How does a small protein grip a surface rich in methionine? The target here, a DUF3617 domain-containing protein from Novosphingobium, offers strands and helices lined with flexible, nonpolar side chains and interspersed with polar ones. A binder must fill this pliable surface without burying polar groups that find no partner.

Target sequence: MTSTFRLAVLAIAGTLVLSACGQGQEEQAVVAKNESAESVANKVAASNVRPNPGRWESRMTIEKMEMPGLPPEAQKMMKQHMGATQTFATCLTPEEAAKPDADFFQKDASDCNYERFAMADGKIDAKMTCSANGQVQNMTMNGTYSQESYNIRVSADGEAQAGMPMSMAMTIESQRVGDCNGSEQG

Starting 70-residue minibinder: MKKSSKFSPHFFVFKFLRILKTFFTLMSMAMNKDGIKAAYKKVKKIKEDHPNDKFYKKMVDFFEDLLDNQ

Here is the predicted structure of the unmutated complex.
């Protein structure tokens, strides 16, 4: 009269396999080839990658800014205004951290297409081609991310017009450093 | 002035690409005096839509300086 002790537990043993079949490897990654910037933005927005709310401190550095076809005075003026490292702090609220950014659907991304985009395992790697004013711009993004930090390099190469090459590169280093304290710039 | 802090992973992913693309586009417009004026007007409007982005202010100042040195 000992048959009652096993019946319920072992019949459920088969359910263990079902959890393993779920495999989360694809669901957390965003991988795209030959897709519009809007399509990729929608995929990123639907992902479960979220930064932690709080005070984020960022440092942006212009690593490269070259347009050798400009007159020397204009080149100097460009570097004076656009060069140098910038630092800033922002407050990310819990609401902002949880919600996709509606700015993804802005018109200025509509003339761009990703040749490749990968965002997985804390790494971002992308190449995008944009067309504007009859000129092609080749843009890259690579770096790392987590709930607590971003380290991203972005470059752009192309011609502002025929015969006028232009190249730029910048890095941004962002890190959550604690709670917001009211001194943030937005 | 409202602080619209759109600080999320997908905004981070595209924000800096958008900044570089914008500057490339403005420079492609700015090949003569009329083009510089058009680029200046365009970037001023963009700055009004993104008041917390220091990069657009720097672009406005650059094009303003270009206009002043005509």

All structures and effects on binding described here are computed by a predictive model, not measured. Every mutation is in the binder, and each trial is compared with the parent, the best design so far. At the start, binder helix 1 lies across the target's strands, while helix 3 rests against target M77, M78 and H81.

The first trial makes M59F and N69F in helix 3, where M59 touches target M82 and N69 touches target M77. The calculation shows no real preference, so the parent stays. F59 keeps the same partner and F69 adds target E73, but the extra aromatic surface brings no evident benefit.

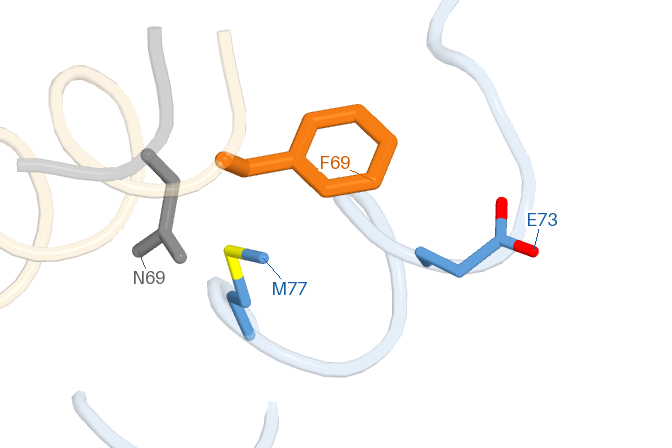
N69F beside target E73 and M77, with the old side chain gray, the new one orange and target residues blue. These views use one predicted model apiece and draw its polar contacts as dashes; only those that persist from model to model count as bonds in the text.

Next come K6Y and F23H. Loop residue K6 grazes target E96, while F23 in helix 1 sits among target M78, M82, M166 and M168. The modelled interface deteriorates. Y6 remains marginal, and H23 retains only M82 while picking up target M65. The smaller, more polar ring may fill this methionine cluster less well.

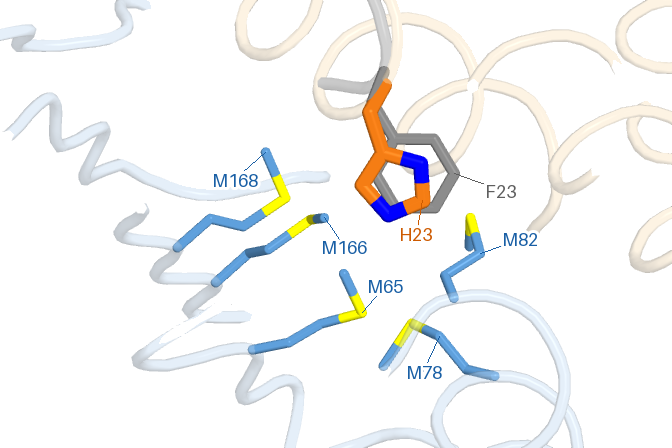
F23H with target M65, M78, M82, M166 and M168.

Trial 3 pairs F12H with L20F. Loop residue F12 lies against target Y150 and S174, and L20 in helix 1 covers target V154, S155, A156, M168 and M170. The predicted effect is positive, and this design becomes the parent. H12 meets target W56, while F20 keeps the leucine's partners and adds M139 and A169. A broader ring plausibly fills this nonpolar patch better, though the two mutations share the credit.

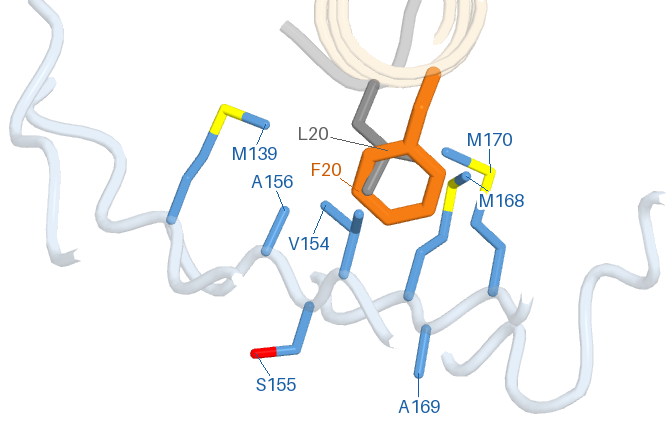
L20F with target M139, V154, S155, A156, M168, A169 and M170.

On this parent, F23M and M29S alter helix 1, where F23 contacts target M78, M82 and M168, and M29 only brushes target N133. The modelled interface is about as good as before, and neither mutation is kept. The binder shifts, bringing M23 against target M65 and M166, while S29 stays peripheral. Position 23 apparently need not be aromatic.

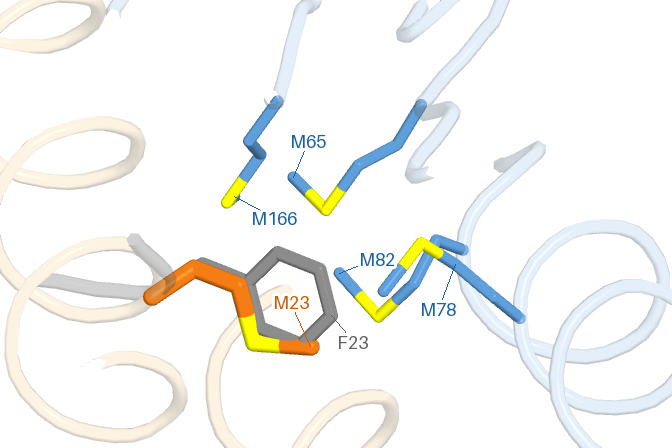
F23M with target M65, M78, M82 and M166, the old binder laid onto the new pose.

Trial 5 combines K2R, F11I, F23R and D61P. In the opening loop, K2 has no stable partner and F11 touches target V44, V49 and P51. F23 occupies its methionine cluster, and D61 in helix 3 grazes target H81. The calculation favors the combination, which becomes the parent.

In a shifted pose, R2 forms a salt bridge with target E96 and a hydrogen bond to the backbone of C91. I11 settles against target F88 and I172, while P61 makes no lasting contact. R23 lies along target M170 and hydrogen-bonds to Q86. Arginine may suit this spot because its stem is nonpolar and its tip donates hydrogen bonds, but no mutation is tested alone.

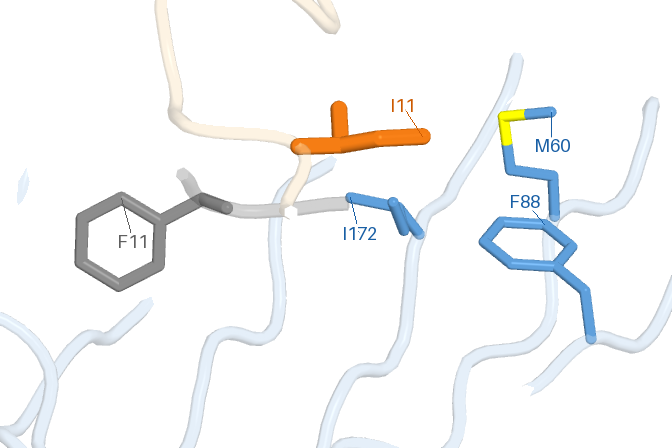
F11I with target M60, F88 and I172, the old binder laid onto the new pose.

F16P and F24Q follow, both in helix 1. F16 nestles among target M60, I152, V154, M170, T171 and I172, while F24 covers target Q137, A156, D157 and M166 through M168. The predicted effect is strongly negative. The binder adopts a different pose, with P16 against target S58, M60 and F88, and Q24 scarcely engaged. Losing two large rings probably costs much packing, and proline can also disrupt a helix.

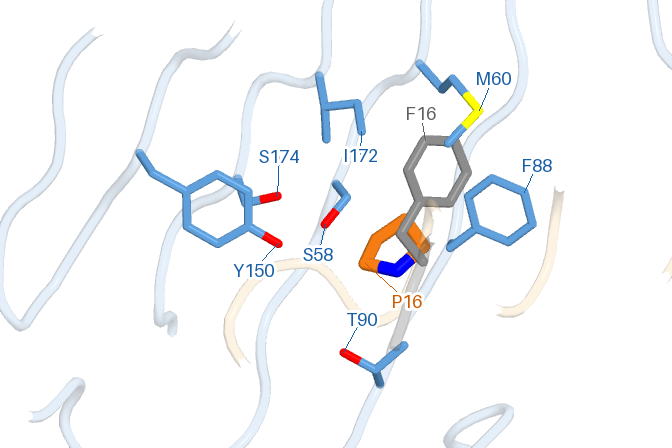
F16P with target S58, M60, F88, Y150 and I172, the old binder laid onto the new pose.

Trial 7 introduces H12L and K54P. In the current parent, H12 only skims target Y150, and K54 in helix 3 skims target Q86. The calculation disfavors the pair. L12 gains packing with target P51, W56 and Y150, and P54 has no steady partner. However, the pose shifts and binder F16 loses target V154, M170 and T171, a loss that may outweigh the gain.

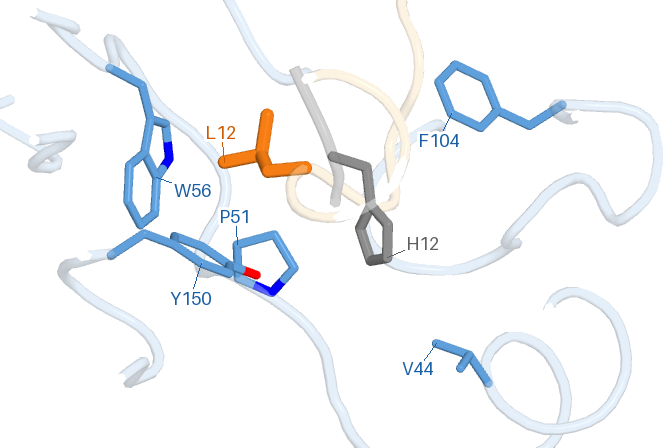
H12L with target V44, P51, W56, F104 and Y150.

The next trial makes I19A, F20R, F24L and P61I. I19 touches target M60, F20 and F24 cover neighboring patches around target A156 and M168, and P61 has no regular contact. The modelled interface deteriorates sharply. No reliable pose emerges, so new contacts cannot be assigned. Placing a charge on a nonpolar patch while shrinking the side chains on either side is a plausible cause.

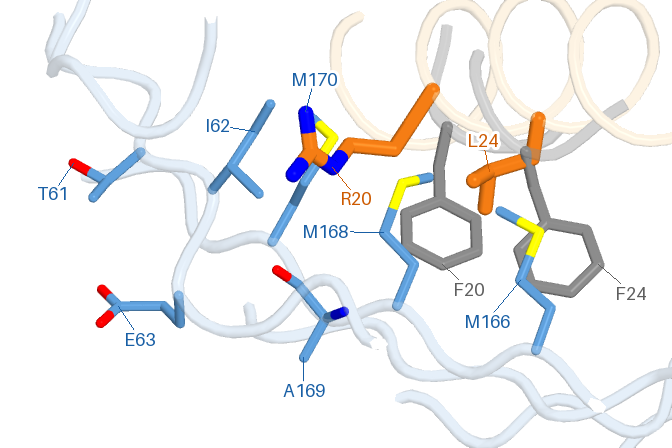
F20R and F24L with target I62, M166, M168, A169 and M170, the variant laid onto the parent's pose.

Trial 9 tests R23Y and F24M. R23 engages target Q86 and M170, and F24 rests on the patch around target A156 and M166. This variant is heavily disfavored by the calculation. In a different pose, Y23 contacts target M78, H81 and M82, with a hydrogen bond to H81, while M24 meets target M67, M78, A160 and M166. Being nonpolar may not suffice at position 24, where a flat ring could matter.

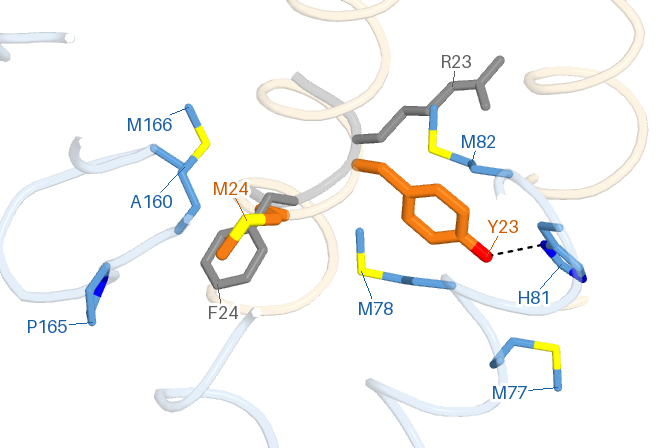
R23Y and F24M with target M78, H81, M82, A160 and M166, the old binder laid onto the new pose.

With P9V and F16E, the trial changes a loop proline that grazes target T90 and the ring seated among target M60, I152 and their neighbors. The result is a large predicted loss. The pose shifts, V9 reaches target R50, P51 and P53, and E16 hydrogen-bonds to target S58 and Y150. Those bonds probably cannot repay the lost ring packing and the cost of stripping water from a carboxylate.

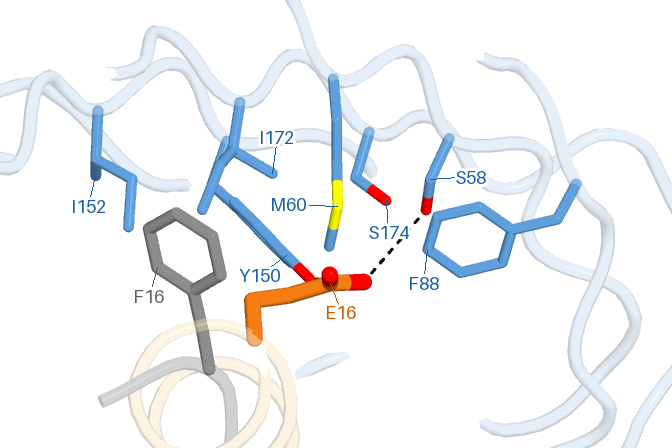
F16E with target S58, M60, F88, Y150, I152 and I172.

Trial 11 brings together F14Y, F24E, D53E and L66M. F14 in helix 1 contacts target A41, V44, F104 and F117, and F24 covers the A156 patch. Loop residue D53 hydrogen-bonds to target Q86, while L66 in helix 3 brushes target A74. The modelled interface is much poorer.

Y14 and E24 hydrogen-bond to target Y114 and Q137 respectively, and M66 meets target A74 and M77. Yet E53 loses its partner, and the shifted pose pulls binder F16 off target I152, V154 and M170. New polar contacts again seem a poor exchange for nonpolar packing.

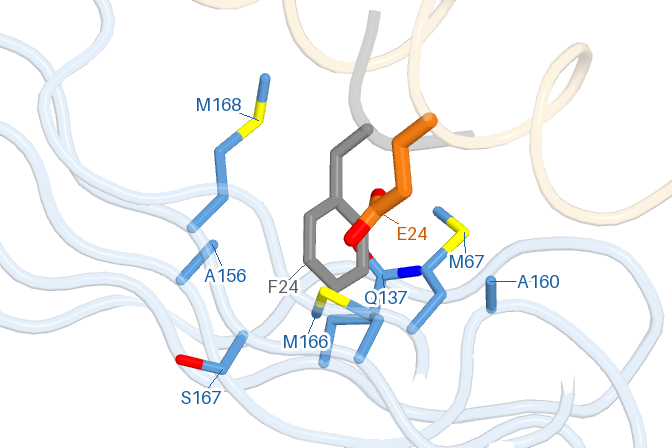
F24E with target M67, Q137, A156, A160, M166 and M168.

R2Y, F7V, R23V and K58R come next. R2 holds target C91 and E96, loop residue F7 has no stable partner, R23 engages target Q86 and M170, and K58 in helix 3 touches target H81. The calculation strongly disfavors this set. The binder shifts, leaving Y2 and V7 unengaged and V23 against target M168. R58 hydrogen-bonds to the backbone of target T85, but that likely fails to replace the polar links of both original arginines.

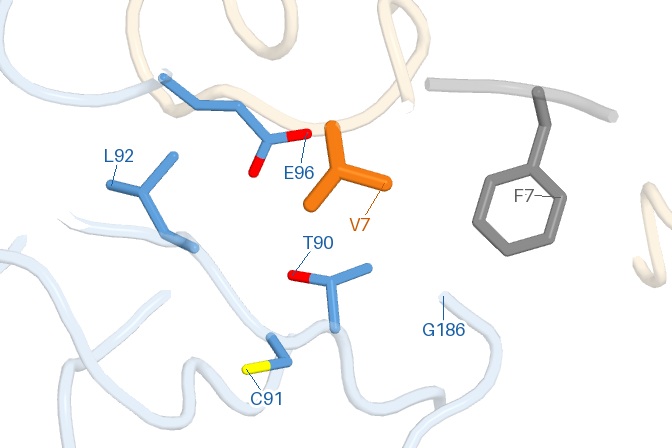
F7V with target T90, C91, L92 and E96, the old binder laid onto the new pose.

Trial 13 makes F16Y, R18F, F20L and K54N. F16 and F20 lie on the target's strands, both touching V154 and M170. R18 in helix 1 skims target D103, Q106 and D108, and K54 skims target Q86. The predicted effect is negative.

In a shifted pose, F18 gains packing that includes target F105 and M128, and N54 reaches target F88. Y16 retains only target I152 and I172, L20 gives up target A169, and binder R23 loses its links. Poorer seating at 16 and 20 may be responsible.

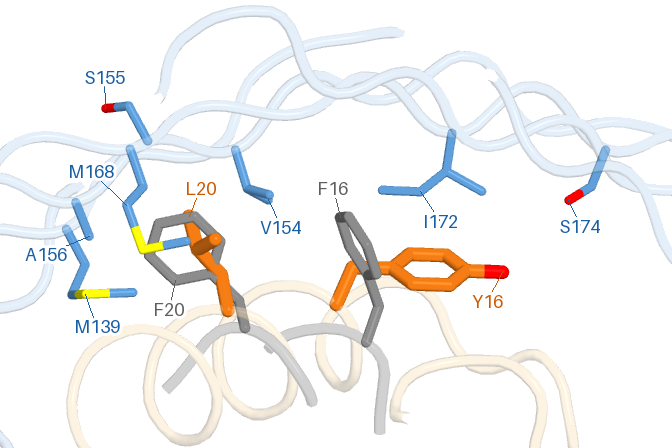
F16Y and F20L with target M139, V154, A156, M168 and I172.

Another trial combines H10Y, F14W, T25I and M27V. Loop residue H10 touches target W56 and L92, and F14 sits by target V44 and F104. Farther along helix 1, T25 hydrogen-bonds to target Q137, and M27 meets target M65, M67 and M166. The modelled interface deteriorates greatly, and the binder cannot be placed with confidence. Larger rings may crowd their sites, and isoleucine cannot supply threonine's hydrogen bond, but the cause is unresolved.

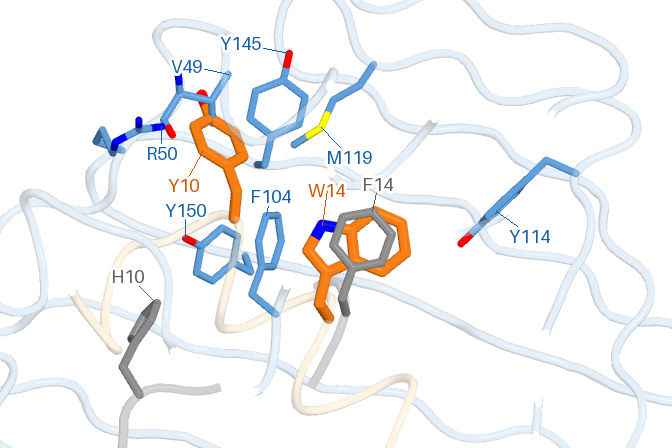
H10Y and F14W with target V49, F104, Y114, M119 and Y150, the variant laid onto the parent's pose.

Trial 15 pairs K21D with A30V in helix 1. K21 lies along target C112, C130 and M139, while A30 just reaches target M67 and L70. The calculation comes out firmly against the pair. D21 hydrogen-bonds to target Q137 and V30 touches target P71, but the pose shifts and binder F16 loses target I152 and T171. Aspartate lacks lysine's long hydrocarbon stem, which may matter here, though V30 could also be responsible.

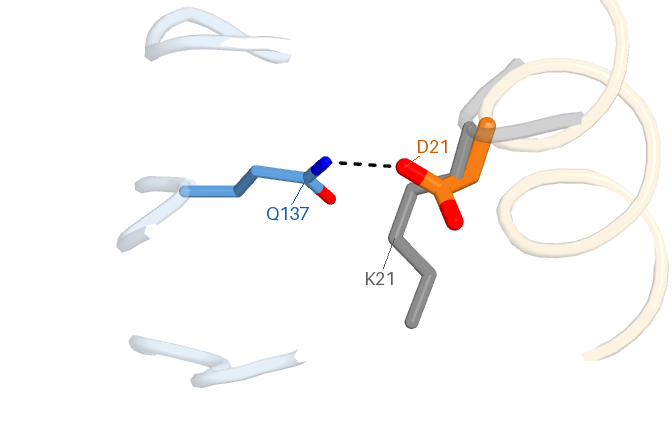
K21D with target Q137, the old binder laid onto the new pose.

R2Q, V13A, F16V and L17N follow. R2 links to target C91 and E96. In helix 1, V13 touches target M141, F16 covers the patch around target I152, and L17 contacts target M128, M141 and V154. The predicted effect is severely negative, with no dependable pose. Shrinking two side chains and making a third polar probably erodes the helix's binding face, while glutamine cannot form the salt bridge.

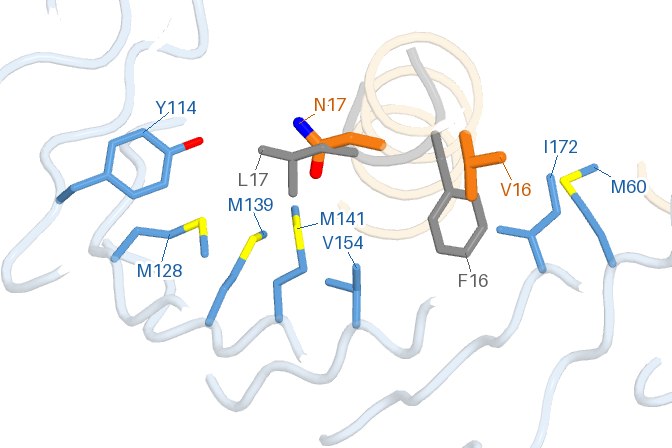
F16V and L17N with target M60, M128, M141, V154 and I172, the variant laid onto the parent's pose.

Trial 17 makes M29N and A30I, replacing helix 1 residues that only graze target N133 and target M67 and L70, respectively. The modelled interface worsens substantially. N29 has no steady contact, I30 meets target L70 and P71, and in the shifted pose binder F16 loses target I152 and V154. Both branched replacements at position 30 accompany a displaced binder, hinting that bulk there unseats the helix, although neither is tested alone.

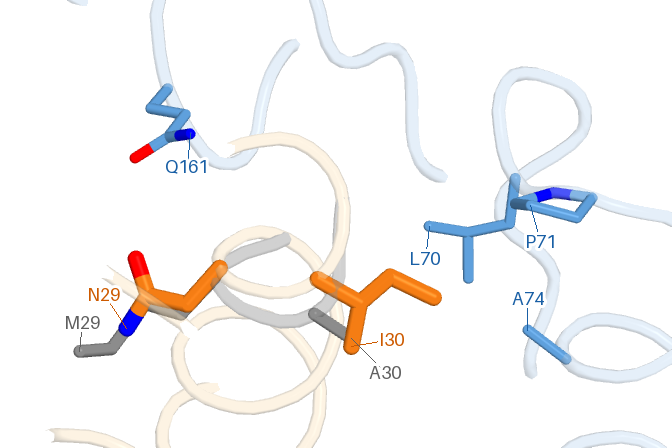
M29N and A30I with target L70, P71, A74 and Q161, the old binder laid onto the new pose.

The best design overall is the one from trial 5, carrying K2R, F11I, F12H, L20F, F23R and D61P. The calculation favors it over the start by a wide margin, and its predicted interface is confident.

Final sequence: MRKSSKFSPHIHVFKFLRIFKTRFTLMSMAMNKDGIKAAYKKVKKIKEDHPNDKFYKKMVPFFEDLLDNQ

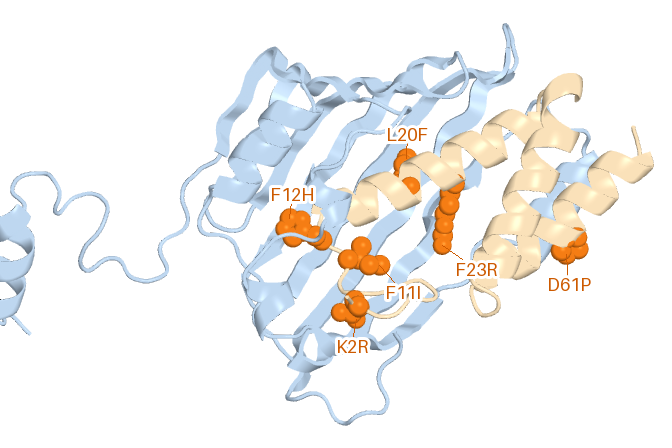
The final complex, with the target pale blue, the binder pale orange and side chains that differ from the start as orange spheres.

For this target, the predictions favor a nonpolar helix face laid across the strands. Phenylalanines carry it at binder position 16 against target M60, I152 and I172, at 20 against target M139, V154 and M170, and at 24 against target A156 and M166. Binder F14 adds a ring beside target V44 and F104. Aliphatic side chains at 11, 13, 17 and 19, the stem of K21, and methionines at 27 and 31 extend the packing, while binder F55, M59 and F62 together cover target M77, M78 and M82.

Around this core, the preferred design has polar groups with specific partners: binder R2 with target E96 and C91, binder R23 and D53 with target Q86, and binder T25 with target Q137. The predictions discourage smaller or charged residues at 16, 20 and 24, aspartate at 21 and branched bulk at 30, although each of these is tested only alongside other mutations. Above all, they weigh against new contacts that come at the price of unseating the central phenylalanines.